Building an antibody interface against a Staphylococcus xylosus toxin domain

The target was a polymorphic toxin type 50 domain-containing protein from Staphylococcus xylosus, possibly just one domain of it. The binder was an antibody Fv.

Target sequence: MNKQSQEKHRPGTNQYKDKVEKMKSTGYQPSIIDVSDTELEDVILSNHGKGDVLVTGKGSFKKTEVLDFGKVIGKSYVNGEYVETKFGKVHYSKTGTHVVPFIYG

Starting design: VH: EVQLVQSGAEVKKPGESLRISCKGSGYTFTSFYITWVRQMPGKGLEWMGRIYPDDSDTNYSPSFQGHVTISADKSISTAYLQWSSLKASDTAMYYCARNNRYGSFALYYWGQGTLVTVSS VL: DIQMTQSPSSLSASVGDRVTITCRASQSIGRFLNWYQQKPGKAPKLLIYAASTLQSGVPSRFSGSGSGTDFTLTISSLQPEDFATYYCQQTQNEDVLTFGQGTKVEIK

Predicted structure:
Amino acid sequence: MNKQSQEKHRPGTNQYKDKVEKMKSTGYQPSIIDVSDTELEDVILSNHGKGDVLVTGKGSFKKTEVLDFGKVIGKSYVNGEYVETKFGKVHYSKTGTHVVPFIYG
Amino acid sequence: EVQLVQSGAEVKKPGESLRISCKGSGYTFTSFYITWVRQMPGKGLEWMGRIYPDDSDTNYSPSFQGHVTISADKSISTAYLQWSSLKASDTAMYYCARNNRYGSFALYYWGQGTLVTVSS
Amino acid sequence: DIQMTQSPSSLSASVGDRVTITCRASQSIGRFLNWYQQKPGKAPKLLIYAASTLQSGVPSRFSGSGSGTDFTLTISSLQPEDFATYYCQQTQNEDVLTFGQGTKVEIK
């Protein structure tokens, strides 16, 4: 896991507090991961490549993958309230992976 | 309620410049993408590009890159589509639409459209 | 580039008919596929997102199915207000959201 990126979604960390401060003017709050890195890693190791793949960019692609974690793993801030989800968008990188709660809607 | 209100119809000549607008209300304007969609007369929908108004991060369809400019003024909750030099082939209906930064990227809310006519 | 191909380009149908429209992607796009309805002179309206999830307020006679490359929009019993053009849209590329060319549903 990329701990720096993952901690942006964990209340009580400096990374989360910094992200809340940066988002203050937008009226949004960071999404929250409610399960351990170990729980996330176990599902990723068992299921990577089996999820719905997203791509980004117009000439350089950064691939992400939406996995079903089988249970509520956290919540995403949508239209002024947090919505729980079992889906996570996995960001793969050279320095590790991190997971952001994902809502298909 | 969420609304996207576009500027009125335009009649222009080739070579003229134009900027049309899309004003969002009933939501936090900086928190969602604004997408522009072209529909030529009798033709289908074409995705032109989108902007994230908070930081002006902008992406264009390859077909429109270099031909139009998408911008936003977040202080007045307004997105813009502009041409420096119109062509007759720019005659079309132009829609703005709002989509989430996350999820399926569905275009939940649409403006009423702005008809642009470019003719001699 | 992700190409989206709809079939048929147009069809004629009567009220009460079951109507099926297909959309094919040039590569696997998972469930990142939306459907829109557009009536003449009106802005498009979202019907279905994530391939099969019905948007709030859309009648249950509309349904979507498929994943990967082949997707279907079905109208189980066509109503007078359903005569329109239908578009699919891929959203696998978060930054470039391609539409299909459309399928016009006309009165027989």

All structures and binding effects described here came from calculation rather than experiment. Binder residues are marked HC (heavy chain) or LC (light chain), and unmarked residues belong to the target. Numbering runs sequentially along each chain, not by an antibody scheme.

In the starting design, CDR-L3 lay along the target strand around Val55. LC Gln92 and LC Glu94 paired with the Val55 backbone, and LC Glu94 also formed a salt bridge with Lys89. Nearby, LC Arg31, LC Phe32, LC Tyr49, LC Ala50 and HC Ser104 gathered around the target's Tyr104. HC Ser31 reached a separate patch at Thr26 and Tyr28.

Candidate 1. LC p.Asn93Ile was predicted to impair binding. In CDR-L3, the asparagine had rested against Val55 and hydrogen-bonded to the Gly57 backbone. The mutant could not be placed reliably on the target, perhaps because isoleucine's branched side chain cannot make that bond. The starting design remained the running best.

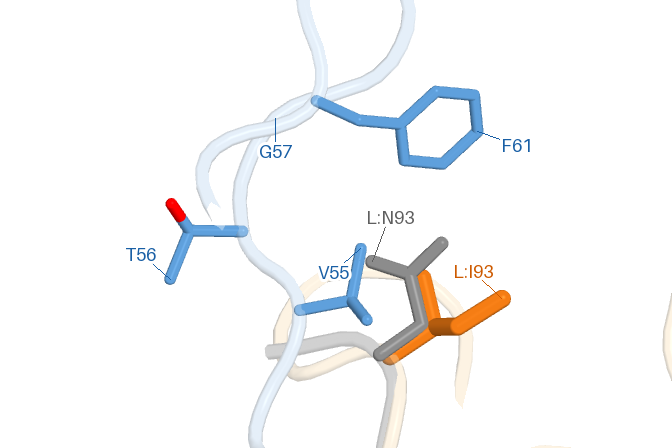
LC p.Asn93Ile near Val55, Thr56, Gly57 and Phe61, with the old side chain gray, the new one orange and target residues blue. Dashes in these pictures mark polar contacts in a single prediction; the text goes by what most predictions agree on, which may be fewer bonds.

Candidate 2. LC p.Phe32Tyr was expected to be a weaker binder and was dropped. This CDR-L1 ring had nestled among Asp52, Leu54, Phe102 and Tyr104. With tyrosine, the binding mode became uncertain. The largely nonpolar site may lack room, or a bonding partner, for an added hydroxyl.

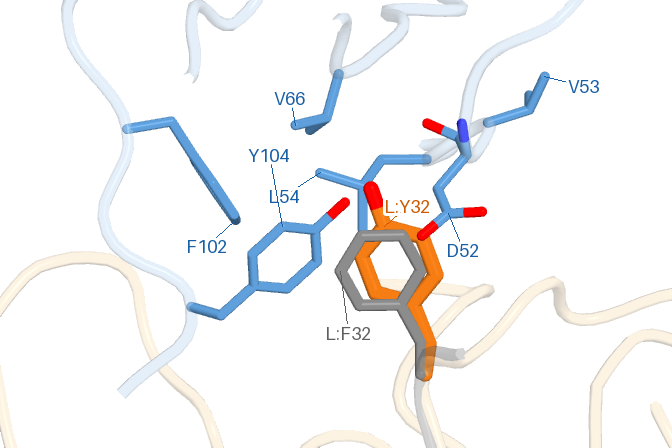
LC p.Phe32Tyr, laid onto the earlier design's pose, among Asp52, Leu54, Phe102 and Tyr104.

Candidate 3. HC p.Thr28Ile + LC p.Thr53Ile was predicted to improve binding and became the running best. In CDR-H1, HC Thr28 had grazed Thr26, and the isoleucine grazed Gly27 too. In CDR-L2, LC Ile53 brushed Tyr104, where threonine had made no lasting contact. Extra nonpolar surface at the rim may have helped, but such faint contacts explain little, and neither mutation was tried alone.

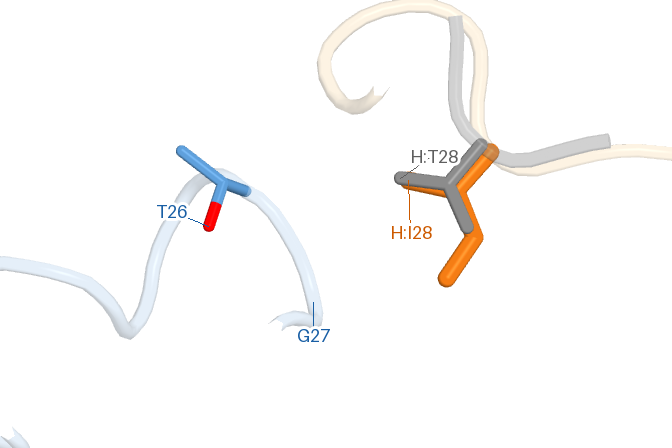
HC p.Thr28Ile beside Thr26 and Gly27.

Candidate 4. LC p.Gln92Tyr + LC p.Asp95Pro was predicted to destabilize the complex severely and was discarded. LC Gln92 had hydrogen-bonded to the backbones of Val53 and Val55, and LC Asp95 to that of Gly57. No dependable model of the mutant complex emerged. Tyrosine lacks glutamine's amide and proline restricts the backbone, so either might have disturbed CDR-L3's fit along the strand.

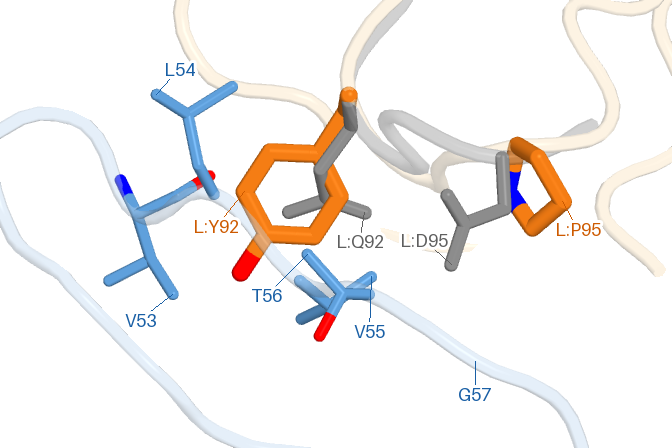
LC p.Gln92Tyr + LC p.Asp95Pro, laid onto the earlier design's pose, along Val53 to Gly57.

Candidate 5. HC p.Phe32Leu + LC p.Ile53Phe was expected to be a much weaker binder, leaving the running best unchanged. HC Phe32, in CDR-H1, had only skimmed Tyr28 and Asn79, as LC Ile53 had Tyr104. The mutant's placement was unresolved, and those light contacts do not account for so large a loss.

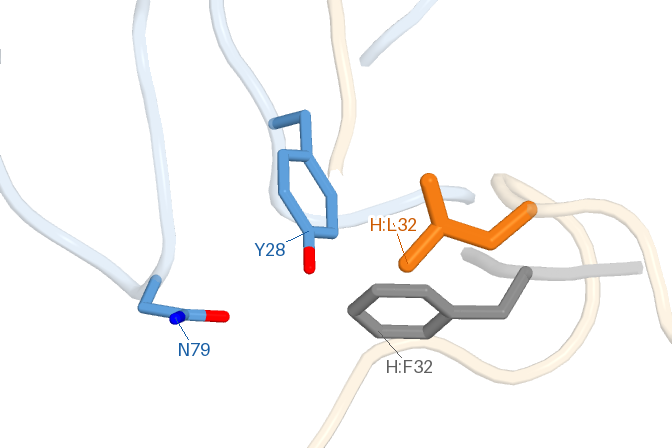
HC p.Phe32Leu near Tyr28 and Asn79.

Candidate 6. HC p.Asn100Gly + LC p.Gln92Arg was predicted to diminish binding sharply and was set aside. HC Asn100, in CDR-H3, had hardly reached Gly105, whereas LC Gln92 had been bonded to the target strand. The new arrangement was uncertain. Arginine may be too long to reproduce glutamine's bond to Val53, though glycine could equally have loosened CDR-H3.

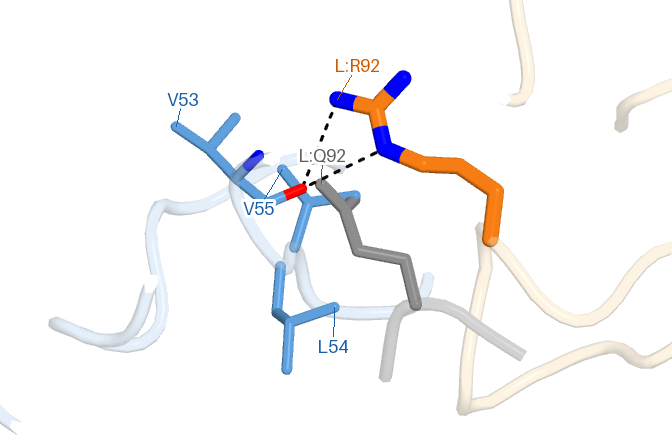
LC p.Gln92Arg beside Val53, Leu54 and Val55.

Candidate 7. HC p.Thr30Leu + HC p.Ser31Gly was predicted to stabilize the complex and became the running best. HC Leu30 lay against Ser25, replacing threonine's hydrogen bond to that residue's backbone. HC Ser31 had bonded to Thr26 and Tyr28, which the glycine only brushed. Meanwhile, HC Ile28 settled against Thr26. Together, the mutations may have let CDR-H1 trade hydrogen bonds for a snugger nonpolar fit at the end of the target helix.

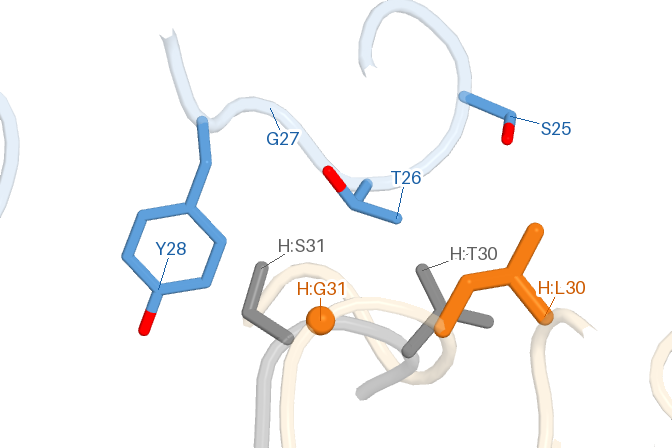
HC p.Thr30Leu + HC p.Ser31Gly beside Ser25, Thr26, Gly27 and Tyr28.

Candidate 8. HC p.Leu30Ile + LC p.Tyr49Arg was predicted to impair binding and was not kept. HC Ile30 added Thr26 to leucine's contact with Ser25, but HC Tyr52 lost Thr26 and HC Asp54 lost its hydrogen bond to Ser25. In the framework, LC Arg49 retained tyrosine's contact with Gly105 but not with Tyr104. Either a shifted CDR-H2 or the missing aromatic packing could explain the decline.

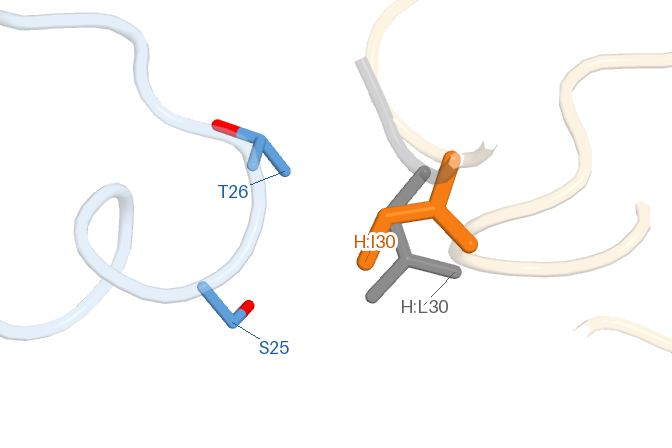
HC p.Leu30Ile against Ser25 and Thr26.

Candidate 9. LC p.Phe32Tyr, now made on the newer running best, was predicted to diminish binding greatly and was dropped again. Phenylalanine had still been packed against Asp52, Leu54, Phe102 and Tyr104, and tyrosine again left the binding mode in doubt. The repeat suggested that the site itself disfavors the hydroxyl.

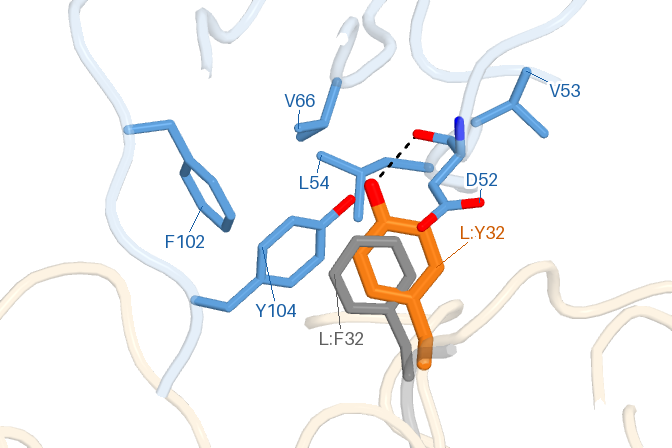
LC p.Phe32Tyr among Asp52, Leu54, Phe102 and Tyr104.

Candidate 10. LC p.Arg31Met was expected to be a far weaker binder and was discarded. This CDR-L1 arginine had formed a salt bridge with Asp52 while both hydrogen-bonding to Tyr104 and lying against it. The mutant had no trustworthy placement. Methionine is also long and flexible, so the missing charged, hydrogen-bonding tip was the likely cause.

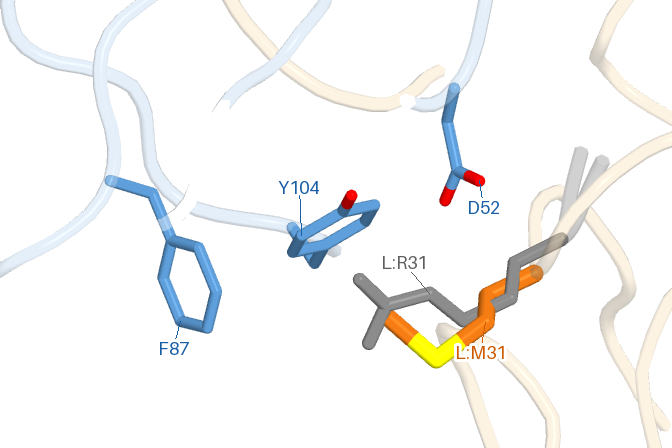
LC p.Arg31Met near Asp52, Phe87 and Tyr104.

Candidate 11. HC p.Leu30Tyr + LC p.Phe32Asn was predicted to destabilize the complex greatly, so the running best stood. HC Leu30 had rested on Ser25 and LC Phe32 in the site lined by Leu54 and Phe102, but their replacements could not be located with confidence. Small, polar asparagine would probably fill that site poorly, although the bulky tyrosine may share the blame.

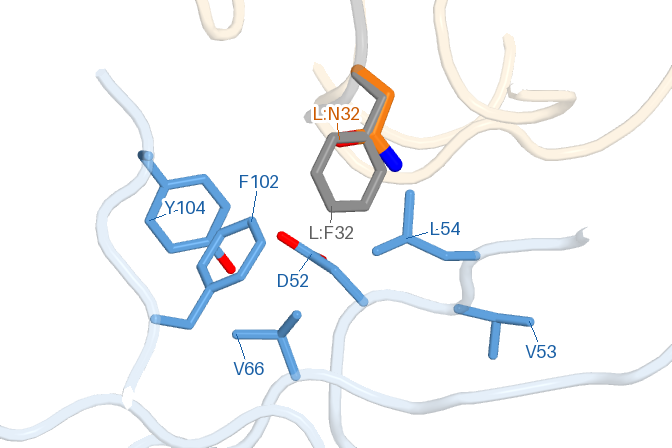
LC p.Phe32Asn, laid onto the earlier design's pose, among Asp52, Leu54, Phe102 and Tyr104.

Candidate 12. HC p.Gly31Phe + LC p.Gly30Tyr was predicted to impair binding severely and was set aside. Both glycines had been marginal contacts. HC Phe31 now pressed on Thr26, and LC Tyr30, in CDR-L1, on Asp52 and Val53. However, HC Leu30 and HC Asp54 lost Ser25, and HC Tyr52 lost Thr26. The added bulk may have pushed the heavy chain off the helix, costing more than the new contacts gave.

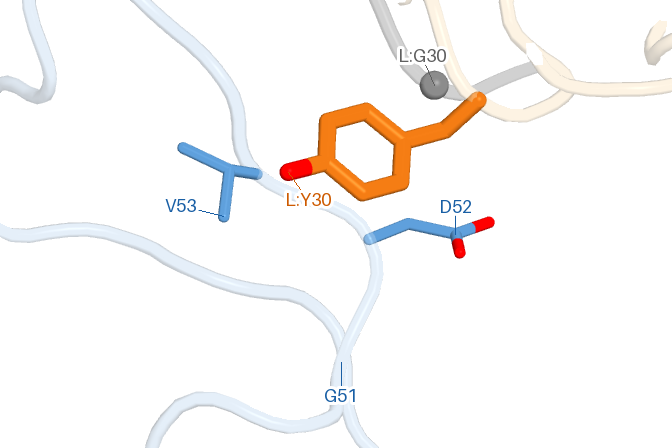
LC p.Gly30Tyr beside Gly51, Asp52 and Val53.

Candidate 13. HC p.Tyr108Thr + LC p.Arg31Gly was expected to be a much weaker binder and was not kept. HC Tyr108, in CDR-H3, had merely grazed Gly105, while LC Arg31 had engaged Asp52 and Tyr104. The mutant complex could not be modelled reliably. Losing the arginine was a plausible cause, given candidate 10, though the threonine's effect was not separated.

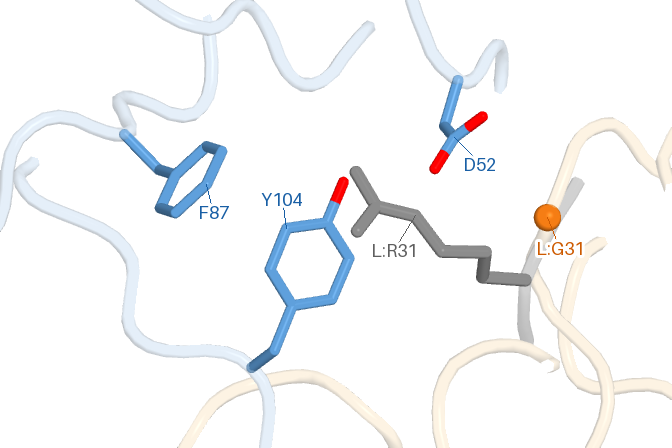
LC p.Arg31Gly near Asp52, Phe87 and Tyr104.

Candidate 14. HC p.Ala106Leu was predicted to boost binding greatly and became the running best. The CDR-H3 alanine had made no consistent contact, whereas leucine reached Gly105. Elsewhere in the loop, HC Arg101 gained packing against Tyr28, HC Tyr102 against Met23, and HC Ser104 against Phe102. The longer nonpolar side chain probably filled a gap and helped seat the whole loop.

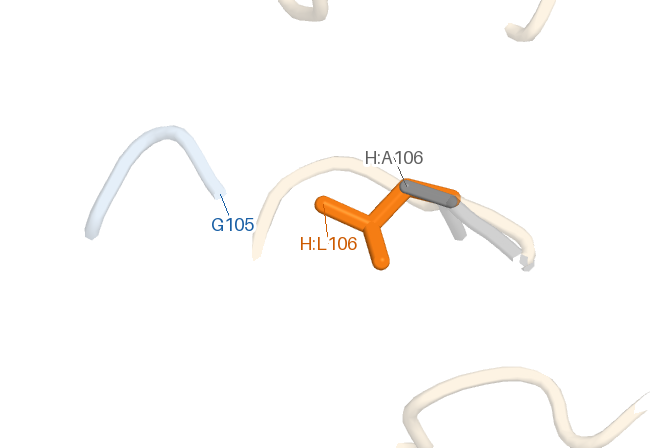
HC p.Ala106Leu against Gly105.

Candidate 15. HC p.Asp54Tyr + HC p.Gly103Lys was predicted to diminish binding sharply and was discarded. In CDR-H2, tyrosine kept aspartate's contact with Thr26 but swapped the Ser25 hydrogen bond for one to the Lys22 backbone. In CDR-H3, lysine packed against Ile103 and Gly105, which glycine had only skimmed. HC Phe32 and HC Asn100 gained contacts with Tyr28, but HC Gly31 and HC Arg101 lost theirs, and LC Val96 left Lys58. The larger side chains may have shifted loops that already fitted well.

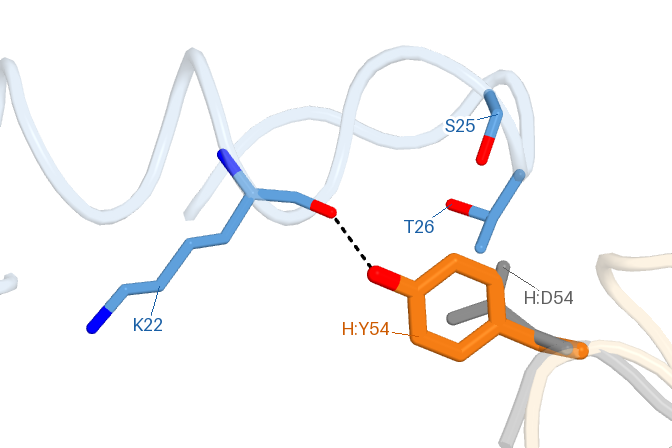
HC p.Asp54Tyr near Lys22, Ser25 and Thr26.

Candidate 14 was the best design overall, carrying HC p.Thr28Ile + HC p.Thr30Leu + HC p.Ser31Gly + HC p.Ala106Leu + LC p.Thr53Ile. It was expected to be a far stronger binder than the starting design, and its interface was modelled with confidence.

Final design: VH: EVQLVQSGAEVKKPGESLRISCKGSGYIFLGFYITWVRQMPGKGLEWMGRIYPDDSDTNYSPSFQGHVTISADKSISTAYLQWSSLKASDTAMYYCARNNRYGSFLLYYWGQGTLVTVSS VL: DIQMTQSPSSLSASVGDRVTITCRASQSIGRFLNWYQQKPGKAPKLLIYAASILQSGVPSRFSGSGSGTDFTLTISSLQPEDFATYYCQQTQNEDVLTFGQGTKVEIK

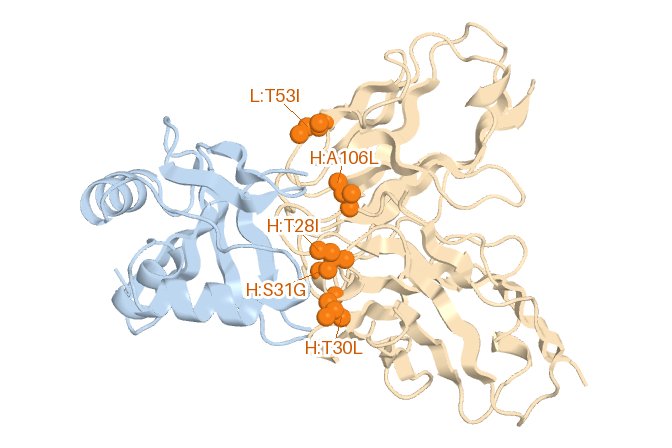
The whole final complex, with the target pale blue, the binder pale orange and side chains that differ from the start as orange spheres.

For this target, the predictions favored preserving the light chain's central contacts. That meant arginine at LC 31 for Asp52 and Tyr104, and phenylalanine at LC 32 against Leu54 and Phe102. It also meant keeping LC Gln92, LC Asn93, LC Glu94 and LC Asp95 bonded along Val53 to Gly57, although only LC Asn93 was changed alone.

Around that core, the predictions favored moderate nonpolar additions, most clearly leucine at HC 106 against Gly105. Isoleucine at HC 28 and LC 53, and leucine at HC 30 with glycine at HC 31, were supported only as pairs. The predictions argued against polar groups at LC 32, losing the charge at LC 31, and bulky replacements that disturb the heavy chain's hold on Ser25, Thr26 and Tyr28, even when they add contacts of their own.